Student: A tyrosine in a loop of our target, a DUF3168 domain-containing protein, meets both chains of the starting antibody Fv.

The target sequence is: MVDPNVLADLLLAKLRSLPDIGARVYDGLVPERVPEAGGYIRPYIAFHAGLAADLPGERDLTGLVDVTVADWSPQTTVVGPDARICRIAAQQVTAALTNLPIGGGWLMPDPDAFRVTRPLPDTQATPARAYLPLQWRLITN

The starting Fv is: VH: EVQLVESGGGLVQPGKSLKLSCEASGFTFSKYLMHWVRQAPGRGLESVAYIRWDGSESKYADAVKGRFTVSRDNAKNLLFLQMNILKSEDTAMYYCARLELSSSYWGQGTMVTVSS VL: DIQMTQSPSSLPASLGDRVTINCQASQDISKYLNWYQQKPGKAPKLLIYYASVLADGVPSRFSGSGSGRDSSFTISSLESEDIGSYYCQQDLDDFITFGPGTKLEIK

Here is the predicted structure of the unmutated complex.
């Protein structure tokens, strides 16, 4: 069983290996001012590792061992200066993370999460930007 | 729909002043950096100035530093270019523009002619 | 300021020709380079952004490439509606700058 903090570090390292957007991957806390070019923000990822959710274990036939299955569901929110760039960046992240081997399992888009299919404007942010949250699930045997 | 409409151009004598305006609509003006770009007749595009969304920072082409001032009124969705000590070299079509990574929005331009 | 240069300044070409325009920046601008087309009497139109990405509605005969200081723009097979002036433009910096332009004409 892999420590959730180790899983987060591995996923951050993968995201940070991506061309261009990998230079701007933030673990939880996005700076008040993000990098800019040409009067618009550069694309970035807000990463939320979350806590591993323990699933109730089954006891073995003896009842002496509690078998716990850990479950991990991180979020990568992709942010772009507009909806088009945000969508393109989100496709890059999706291609990189779908079926990614990590921590003895692999990542898949979370089938149980409500899927946001198009970028949304960030009404609280200046300069203007759009975001698309992507939810993931670690699949283990 | 994004719209930018310039006004205030005209014929002026060298050494005089002129103030251009650009009215913005169809977007939240206060969230965007804005540009002034000019084009002399038969010549290429030249960036004149920019101003950040909150007015906190502006920069100018060397040819207009000290003579031109860009400003904005976010409450009225207006961008301005105050042009002082005009020279014949300043004769051009002046465009208001919102320039982004994947898109660009331009007004129709307003013509400024500096001639004695 | 980031200075931009373009070559050639004027380009006579025949319909169906492959046309290439080159652009250089005074410093590394990564892929923050755009290509504009301008028809007489009209505002510029964005064709290519981020060095190589086609803007919406732009025909696939247009392409761009490059990174760093050197970029190029290509029309694979020139059509009559492609006549006009072409400008490269950097947007790495808040103060954007344009190349001097290339006038594309039918010979």
């Amino acid at each position: 069983m892999v420590d959730p903090n180790v899983l987060a570090d591995l996923l951050l390292a993968k995201l940070r290996s991506l061309p261009d957007i990998g230079a701007r991957v933030y673990d939880g806390l996005v700076p008040e001012r993000v990098p800019e070019a040409g009067g618009y923000i550069r694309p970035y990822i807000a990463f939320h590792a979350g806590l591993a959710a323990d699933l109730p274990g089954e006891r073995d036939l003896t009842g002496l061992v509690d078998v716990t299955v850990a479950d991990w569901s991180p979020q990568t929110t992709v942010v772009g200066p507009d909806a088009r760039i945000c969508r393109i960046a989100a496709q890059q992240v999706t291609a990189a993370l779908t079926n990614l081997p990590i921590g003895g399992g692999w990542l898949m888009p979370d089938p149980d999460a409500f899927r946001v299919t198009r970028p949304l404007p960030d009404t609280q942010a200046t300069p203007a930007r759009a975001y698309l949250p992507l939810q993931w699930r670690l699949i283990t045997n | 729909e994004v719209q930018l409409v310039e006004s205030g151009g005209g014929l002026v004598q060298p050494g005089k002043s002129l103030k251009l305006s650009c009215e913005a609509s169809g977007f939240t003006f206060s969230k965007y950096l804005m540009h002034w770009v000019r084009q002399a007749p038969g010549r290429g595009l030249e960036s004149v100035a920019y101003i950040r969304w909150d007015g906190s920072e502006s920069k100018y082409a060397d040819a207009v530093k000290g003579r031109f001032t860009v400003s904005r009124d976010n409450a009225k969705n207006l961008l301005f270019l105050q042009m002082n000590i005009l020279k014949s070299e300043d004769t051009a079509m002046y465009y208001c523009a919102r320039l982004e990574l994947s898109s660009s929005y331009w007004g129709q331009g307003t013509m400024v002619t500096v001639s004695s | 300021d980031i200075q931009m240069t373009q070559s050639p300044s004027s380009l006579p070409a025949s319909l169906g020709d492959r046309v290439t325009i080159n652009c250089q920046a005074s410093q590394d601008i990564s892929k923050y380079l755009n290509w504009y087309q301008q028809k007489p009497g009209k505002a510029p139109k964005l064709l290519i952004y981020y060095a190589s990405v086609l803007a919406d509605g732009v025909p696939s005969r247009f392409s761009g490439s490059g990174s760093g200081r050197d970029s190029s723009f290509t029309i694979s097979s020139l059509e009559s509606e492609d006549i006009g002036s072409y400008y490269c433009q950097q947007d790495l910096d808040d103060f954007i700058t344009f190349g001097p332009g290339t006038k594309l004409e039918i010979k």

How should I read the mutants?

Tutor: The structures are modelled, so every effect on binding is a prediction rather than a measurement. H: and L: mark the binder's heavy and light chains, each numbered sequentially. Target residues, such as that tyrosine, Y40, have no prefix. The parent is the best design so far.

Student: What does H:R52P/H:L99P/L:Y32L do?

Tutor: H:R52 forms a salt bridge with E36, close to the like-charged R33. H:L99 grazes G38 and Y40, and L:Y32 rests against R42. The modelled interface deteriorates sharply, and the mutant cannot be placed reliably. Prolines may distort the binding loops, but no single mutation can be blamed.

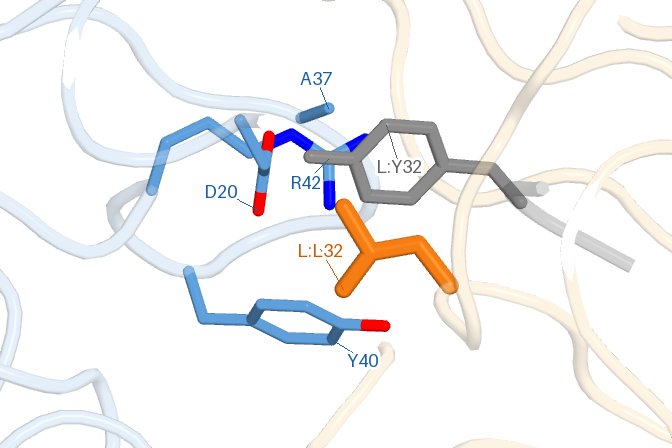
L:Y32L is shown with D20, A37, Y40 and R42, the old side chain gray, the new one orange and target residues blue. Each close-up shows one of several predicted models, with close polar atoms joined by dashes; the text follows the consensus of the predictions, so the two can differ.

Student: And H:L101A?

Tutor: The leucine lies against Y40, P81 and I85. With alanine the modelled interface improves, and this mutant becomes the parent. Alanine keeps Y40 and P81 but gives up I85, while H:W53 loses contact with E36. Perhaps a small side chain lets the loop settle more comfortably.

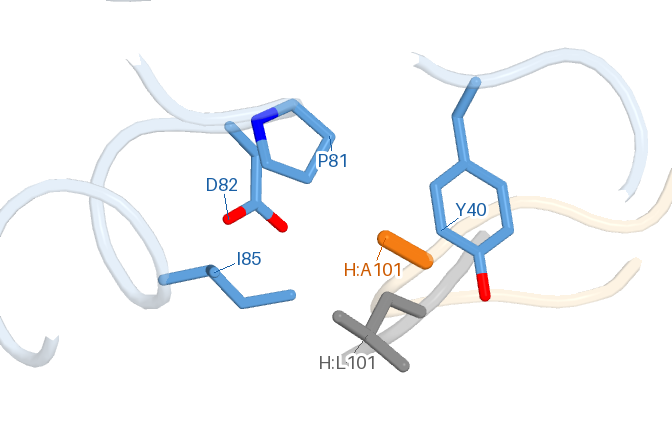
H:L101A is shown with target Y40, P81, D82 and I85.

Student: What about H:L99W?

Tutor: H:L99 only brushes G38 and Y40. The modelled interface is about the same, so the parent stays. Tryptophan merely skims G38, so its extra bulk apparently finds little to grip.

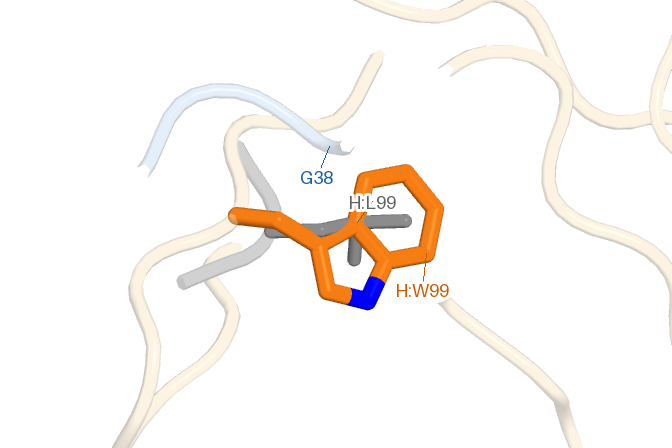
H:L99W appears beside target G38.

Student: How does H:K31R/L:L92Y fare?

Tutor: In this parent H:K31 lightly touches T123 and T126, while L:L92 contacts R42 and makes a backbone hydrogen bond to it. The modelled interface improves, and both mutations carry forward. H:R31 hydrogen-bonds to T126 and the backbones of T123 and A125, and L:Y92 retains the R42 contacts. Arginine's multiple donors plausibly suit this loop's carbonyls, though neither mutation is tested alone.

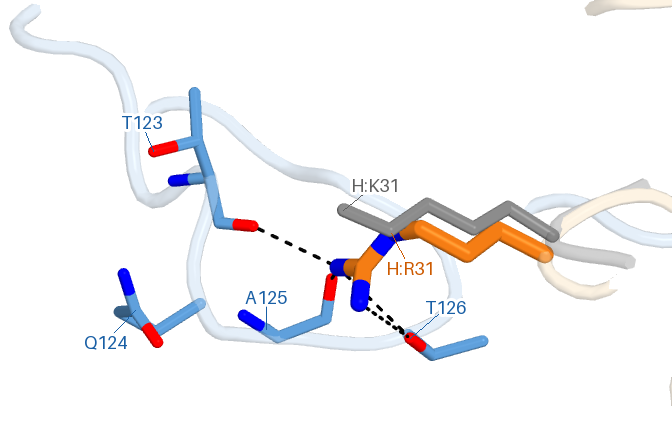
H:K31R is shown with target T123, Q124, A125 and T126.

Student: What happens with H:L33G/L:S30R/L:S52N?

Tutor: H:L33 sits against G38 and G39, L:S30 touches D20, and L:S52 has no lasting contact. Little changes in the modelled interface, and the parent is kept. L:R30 gains a salt bridge to D20 but approaches the positive R24, H:G33 hardly reaches G39, and L:N52 stays unengaged. Gains and losses may cancel.

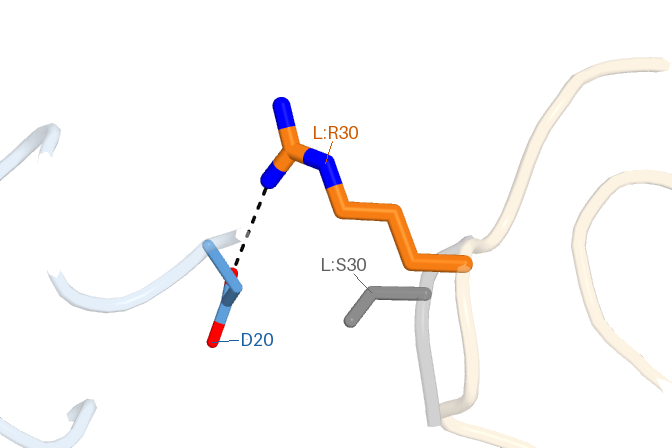
L:S30R appears beside target D20.

Student: And H:L33G/H:A101M/L:V53R?

Tutor: H:L33 covers G38 and G39, H:A101 meets Y40 and P81, and L:V53 grazes R84 and I88. Here the modelled interface deteriorates. H:M101 adds I85, L:R53 lies against I88, and H:G33 just brushes G39. Renewed bulk at H:101 or a positive charge near R84 could be responsible.

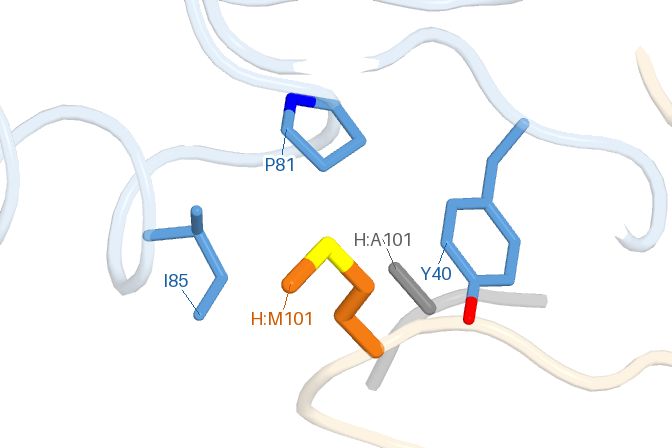
H:A101M is shown with target Y40, P81 and I85.

Student: What comes of H:A101L/L:Y32D/L:Y50S?

Tutor: H:A101 touches Y40 and P81. L:Y32 hydrogen-bonds to D20 and R24 and contacts P43, while L:Y50 rests on I85 and I88. The modelled interface deteriorates greatly, leaving no dependable arrangement to inspect. Likely causes include losing both aromatic rings, putting an acid near D20 and restoring the less favored leucine.

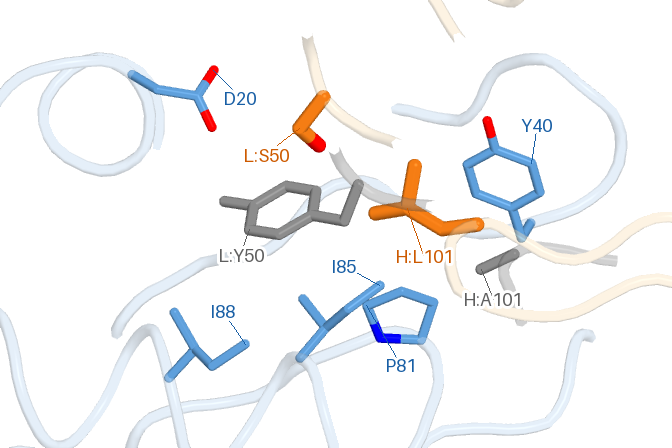
H:A101L/L:Y50S is shown with target D20, Y40, P81, I85 and I88.

Student: How about H:E57Q/H:L99V/H:E100N?

Tutor: H:E57 forms a salt bridge with R33, H:L99 skims G38 and Y40, and H:E100 skims Y40. This combination makes the modelled interface deteriorate. H:Q57 loses R33, while H:V99 and H:N100 make only glancing contacts. The missing charge pair is a plausible cause, though it is not isolated.

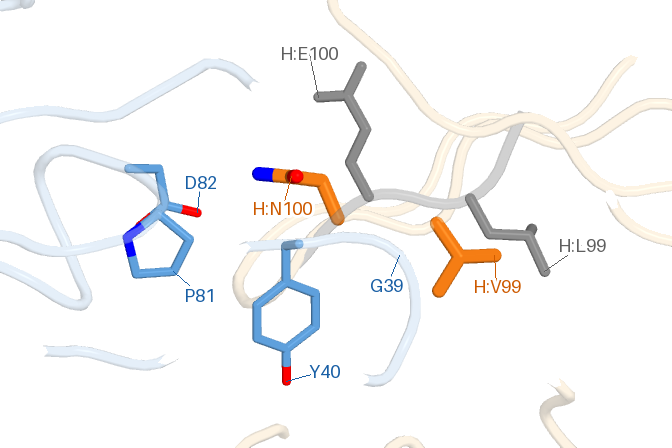
H:E100N/H:L99V is shown with target G39, Y40, P81 and D82.

Student: What does L:Y32Q/L:Y49D/L:Y50F do?

Tutor: L:Y32 engages D20, R24 and P43. On the target helix, L:Y49 lies against R84 and I85, and L:Y50 against I85 and I88. The modelled interface deteriorates severely, and the binder's position becomes uncertain. I suspect the rings lost at L:32 and L:49 more than the conservative phenylalanine, but their effects cannot be separated.

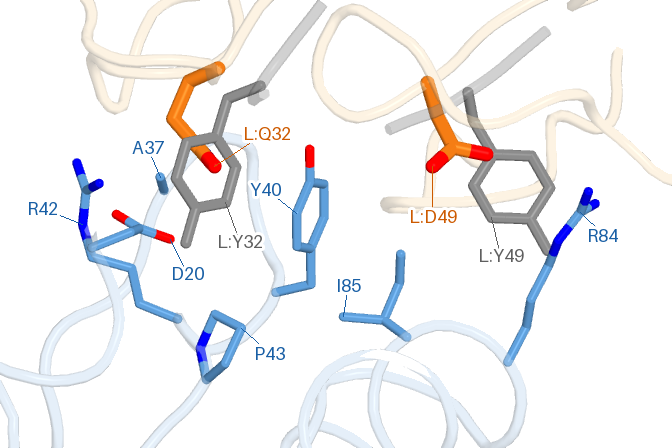
L:Y32Q/L:Y49D is shown with target residues including D20, R42, P43, R84 and I85.

Student: And L:D56I?

Tutor: The aspartate forms a salt bridge with R84. The modelled interface holds roughly steady, and the parent remains. Isoleucine only grazes R84, while L:Y49 gains a hydrogen bond to D82. This salt bridge seems dispensable, perhaps because the new bond compensates.

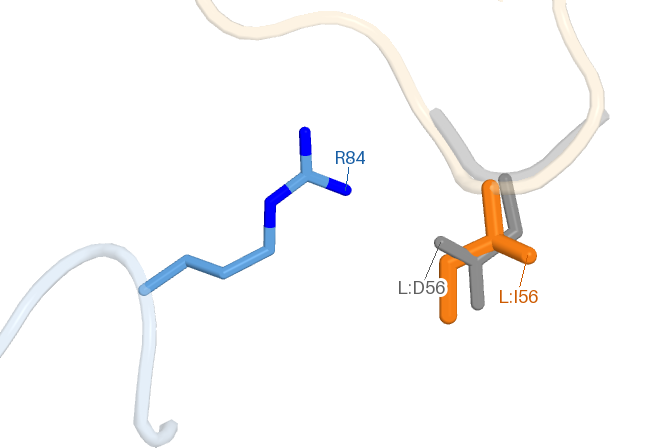
L:D56I appears beside target R84.

Student: What about H:S30R/H:L33G/H:L99F?

Tutor: H:S30 has no stable partner, H:L33 contacts G38 and G39, and H:L99 brushes G38 and Y40. The modelled interface is essentially unchanged, so nothing carries forward. All the new residues touch the target only lightly. H:H35 gains a hydrogen bond to the G38 backbone, possibly offsetting lost packing around G39.

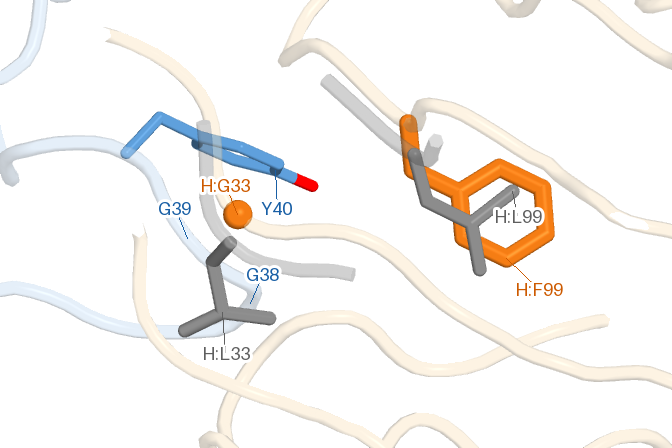
H:L33G/H:L99F is shown with target G38, G39 and Y40.

Student: What does H:S30R do alone?

Tutor: It replaces a serine with no lasting target contact, and the modelled interface stays about level. Arginine finds no steady partner either, suggesting that this position is peripheral. The parent keeps serine.

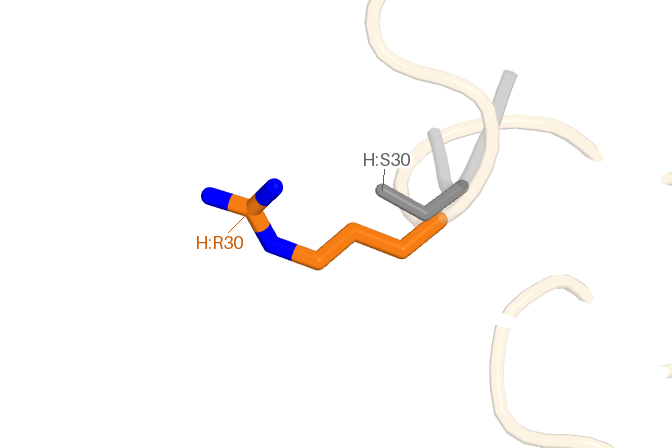
H:S30R is shown with no target residue near enough to draw.

Student: And H:L33G alone?

Tutor: That removes the side chain lying against G38 and G39. The modelled interface neither improves nor deteriorates appreciably, and leucine stays. Glycine scarcely reaches G39, but H:H35 now contacts G38 and hydrogen-bonds to its backbone. The histidine may be using the vacated space.

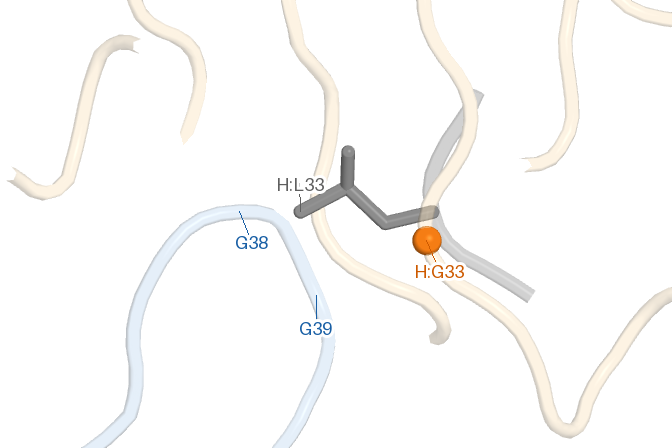
H:L33G appears with target G38 and G39.

Student: How does H:E100H/L:S52N/L:V53Y fare?

Tutor: H:E100 just brushes Y40, L:S52 is unengaged, and L:V53 skims R84 and I88. The modelled interface improves, making this mutant the parent. H:H100 nestles against Y40, P81 and A128, hydrogen-bonding to the backbones of P81 and A128. L:Y53 rests on I88, L:N52 remains free, and H:R31 shifts some of its bonds toward D122 and A128. Histidine may help by linking target loops and removing an acid near D82, though the credit belongs to the set.

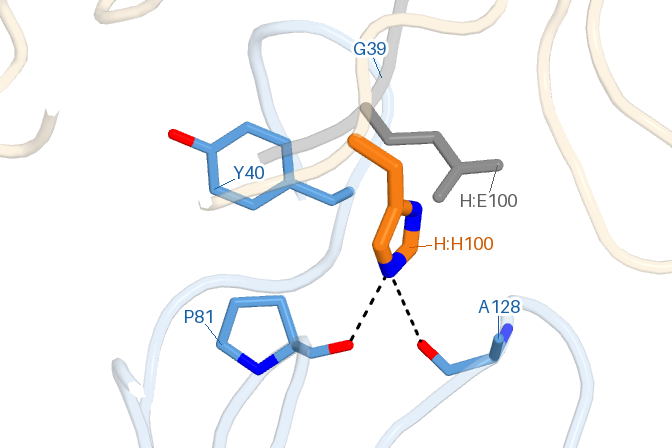
H:E100H is shown with target G39, Y40, P81 and A128.

Student: What happens with H:A101G/L:Y53G/L:D56S?

Tutor: H:A101 now contacts Y40, P81 and D82, L:Y53 touches I88, and L:D56 pairs with R84. The modelled interface comes out much the same, and the parent stands. H:G101 and L:S56 keep only faint contacts, and L:G53 has no steady one. These side chains seem to matter little, unless opposing effects cancel.

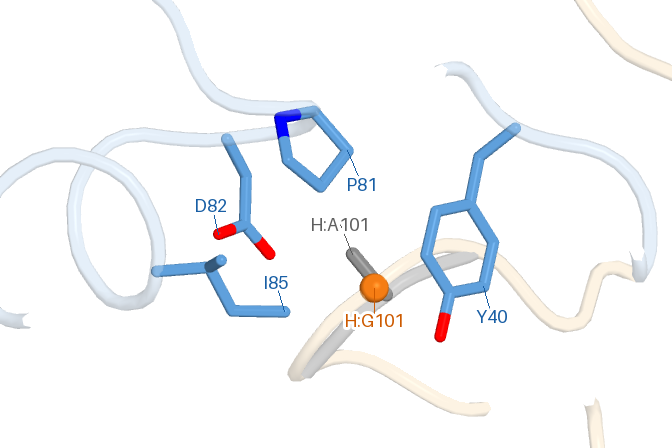
H:A101G is shown with target Y40, P81, D82 and I85.

Student: And H:R31W/H:A101L/L:Y53F?

Tutor: H:R31 hydrogen-bonds to the backbones of D122, A125 and A128 and leans on T123. H:A101 meets Y40, P81 and D82, and L:Y53 meets I88. The modelled interface deteriorates markedly. H:W31 has no steady contact, and H:H100 loses its backbone bonds, although H:L101 keeps alanine's partners and L:F53 spreads over R84, I85 and I88. Tryptophan probably cannot replace arginine's bonding, and leucine may displace the neighboring histidine.

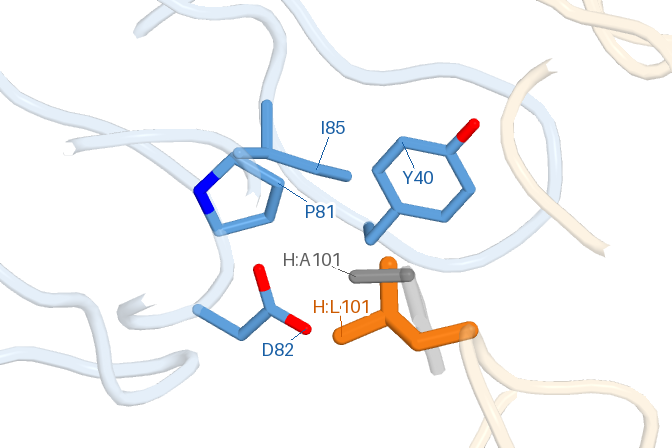
H:A101L is shown with target Y40, P81, D82 and I85.

Student: Which design is best overall?

Tutor: The one carrying H:K31R/H:E100H/H:A101 in its heavy chain, the alanine coming from H:L101A, and L:S52N/L:V53Y/L:L92Y in its light chain. Its modelled interface improves greatly on the start and is predicted with confidence.

Its sequence is: VH: EVQLVESGGGLVQPGKSLKLSCEASGFTFSRYLMHWVRQAPGRGLESVAYIRWDGSESKYADAVKGRFTVSRDNAKNLLFLQMNILKSEDTAMYYCARLHASSSYWGQGTMVTVSS VL: DIQMTQSPSSLPASLGDRVTINCQASQDISKYLNWYQQKPGKAPKLLIYYANYLADGVPSRFSGSGSGRDSSFTISSLESEDIGSYYCQQDYDDFITFGPGTKLEIK

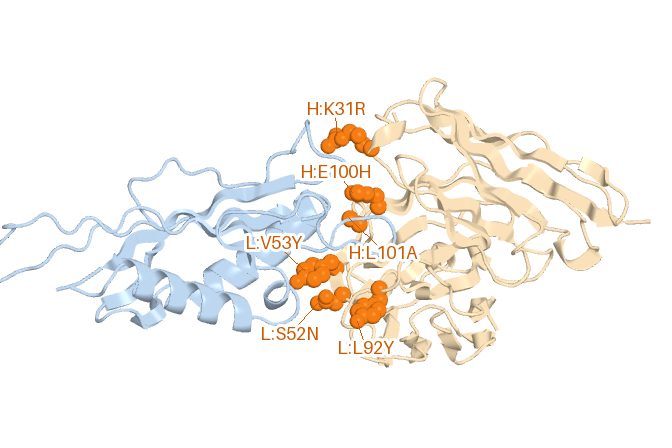
The whole complex has the target in pale blue, the binder in pale orange and side chains that differ from the start as orange spheres.

Student: So what does this target want from a binder?

Tutor: The predictions favor a small residue at H:101, against Y40 and P81, where alanine gives the only gain traced to a single mutation. They also favor side chains that hydrogen-bond to the target's loop backbones: arginine at H:31 for D122 and A125, and histidine at H:100 for P81 and A128. Combined mutants further support keeping tyrosine at L:32 beside D20, aromatic rings at L:49 and L:50 on the helix bearing R84, I85 and I88, and an acid at H:57 facing R33. Tyrosine suits L:92, against R42.

H:30, H:33, L:56 and probably L:53 are more forgiving, and extra bulk at H:99 brings no predicted gain. The predictions argue against long side chains at H:101 and, less directly, against prolines at H:52 and H:99, tryptophan at H:31, and stripping the rings from L:32, L:49 and L:50.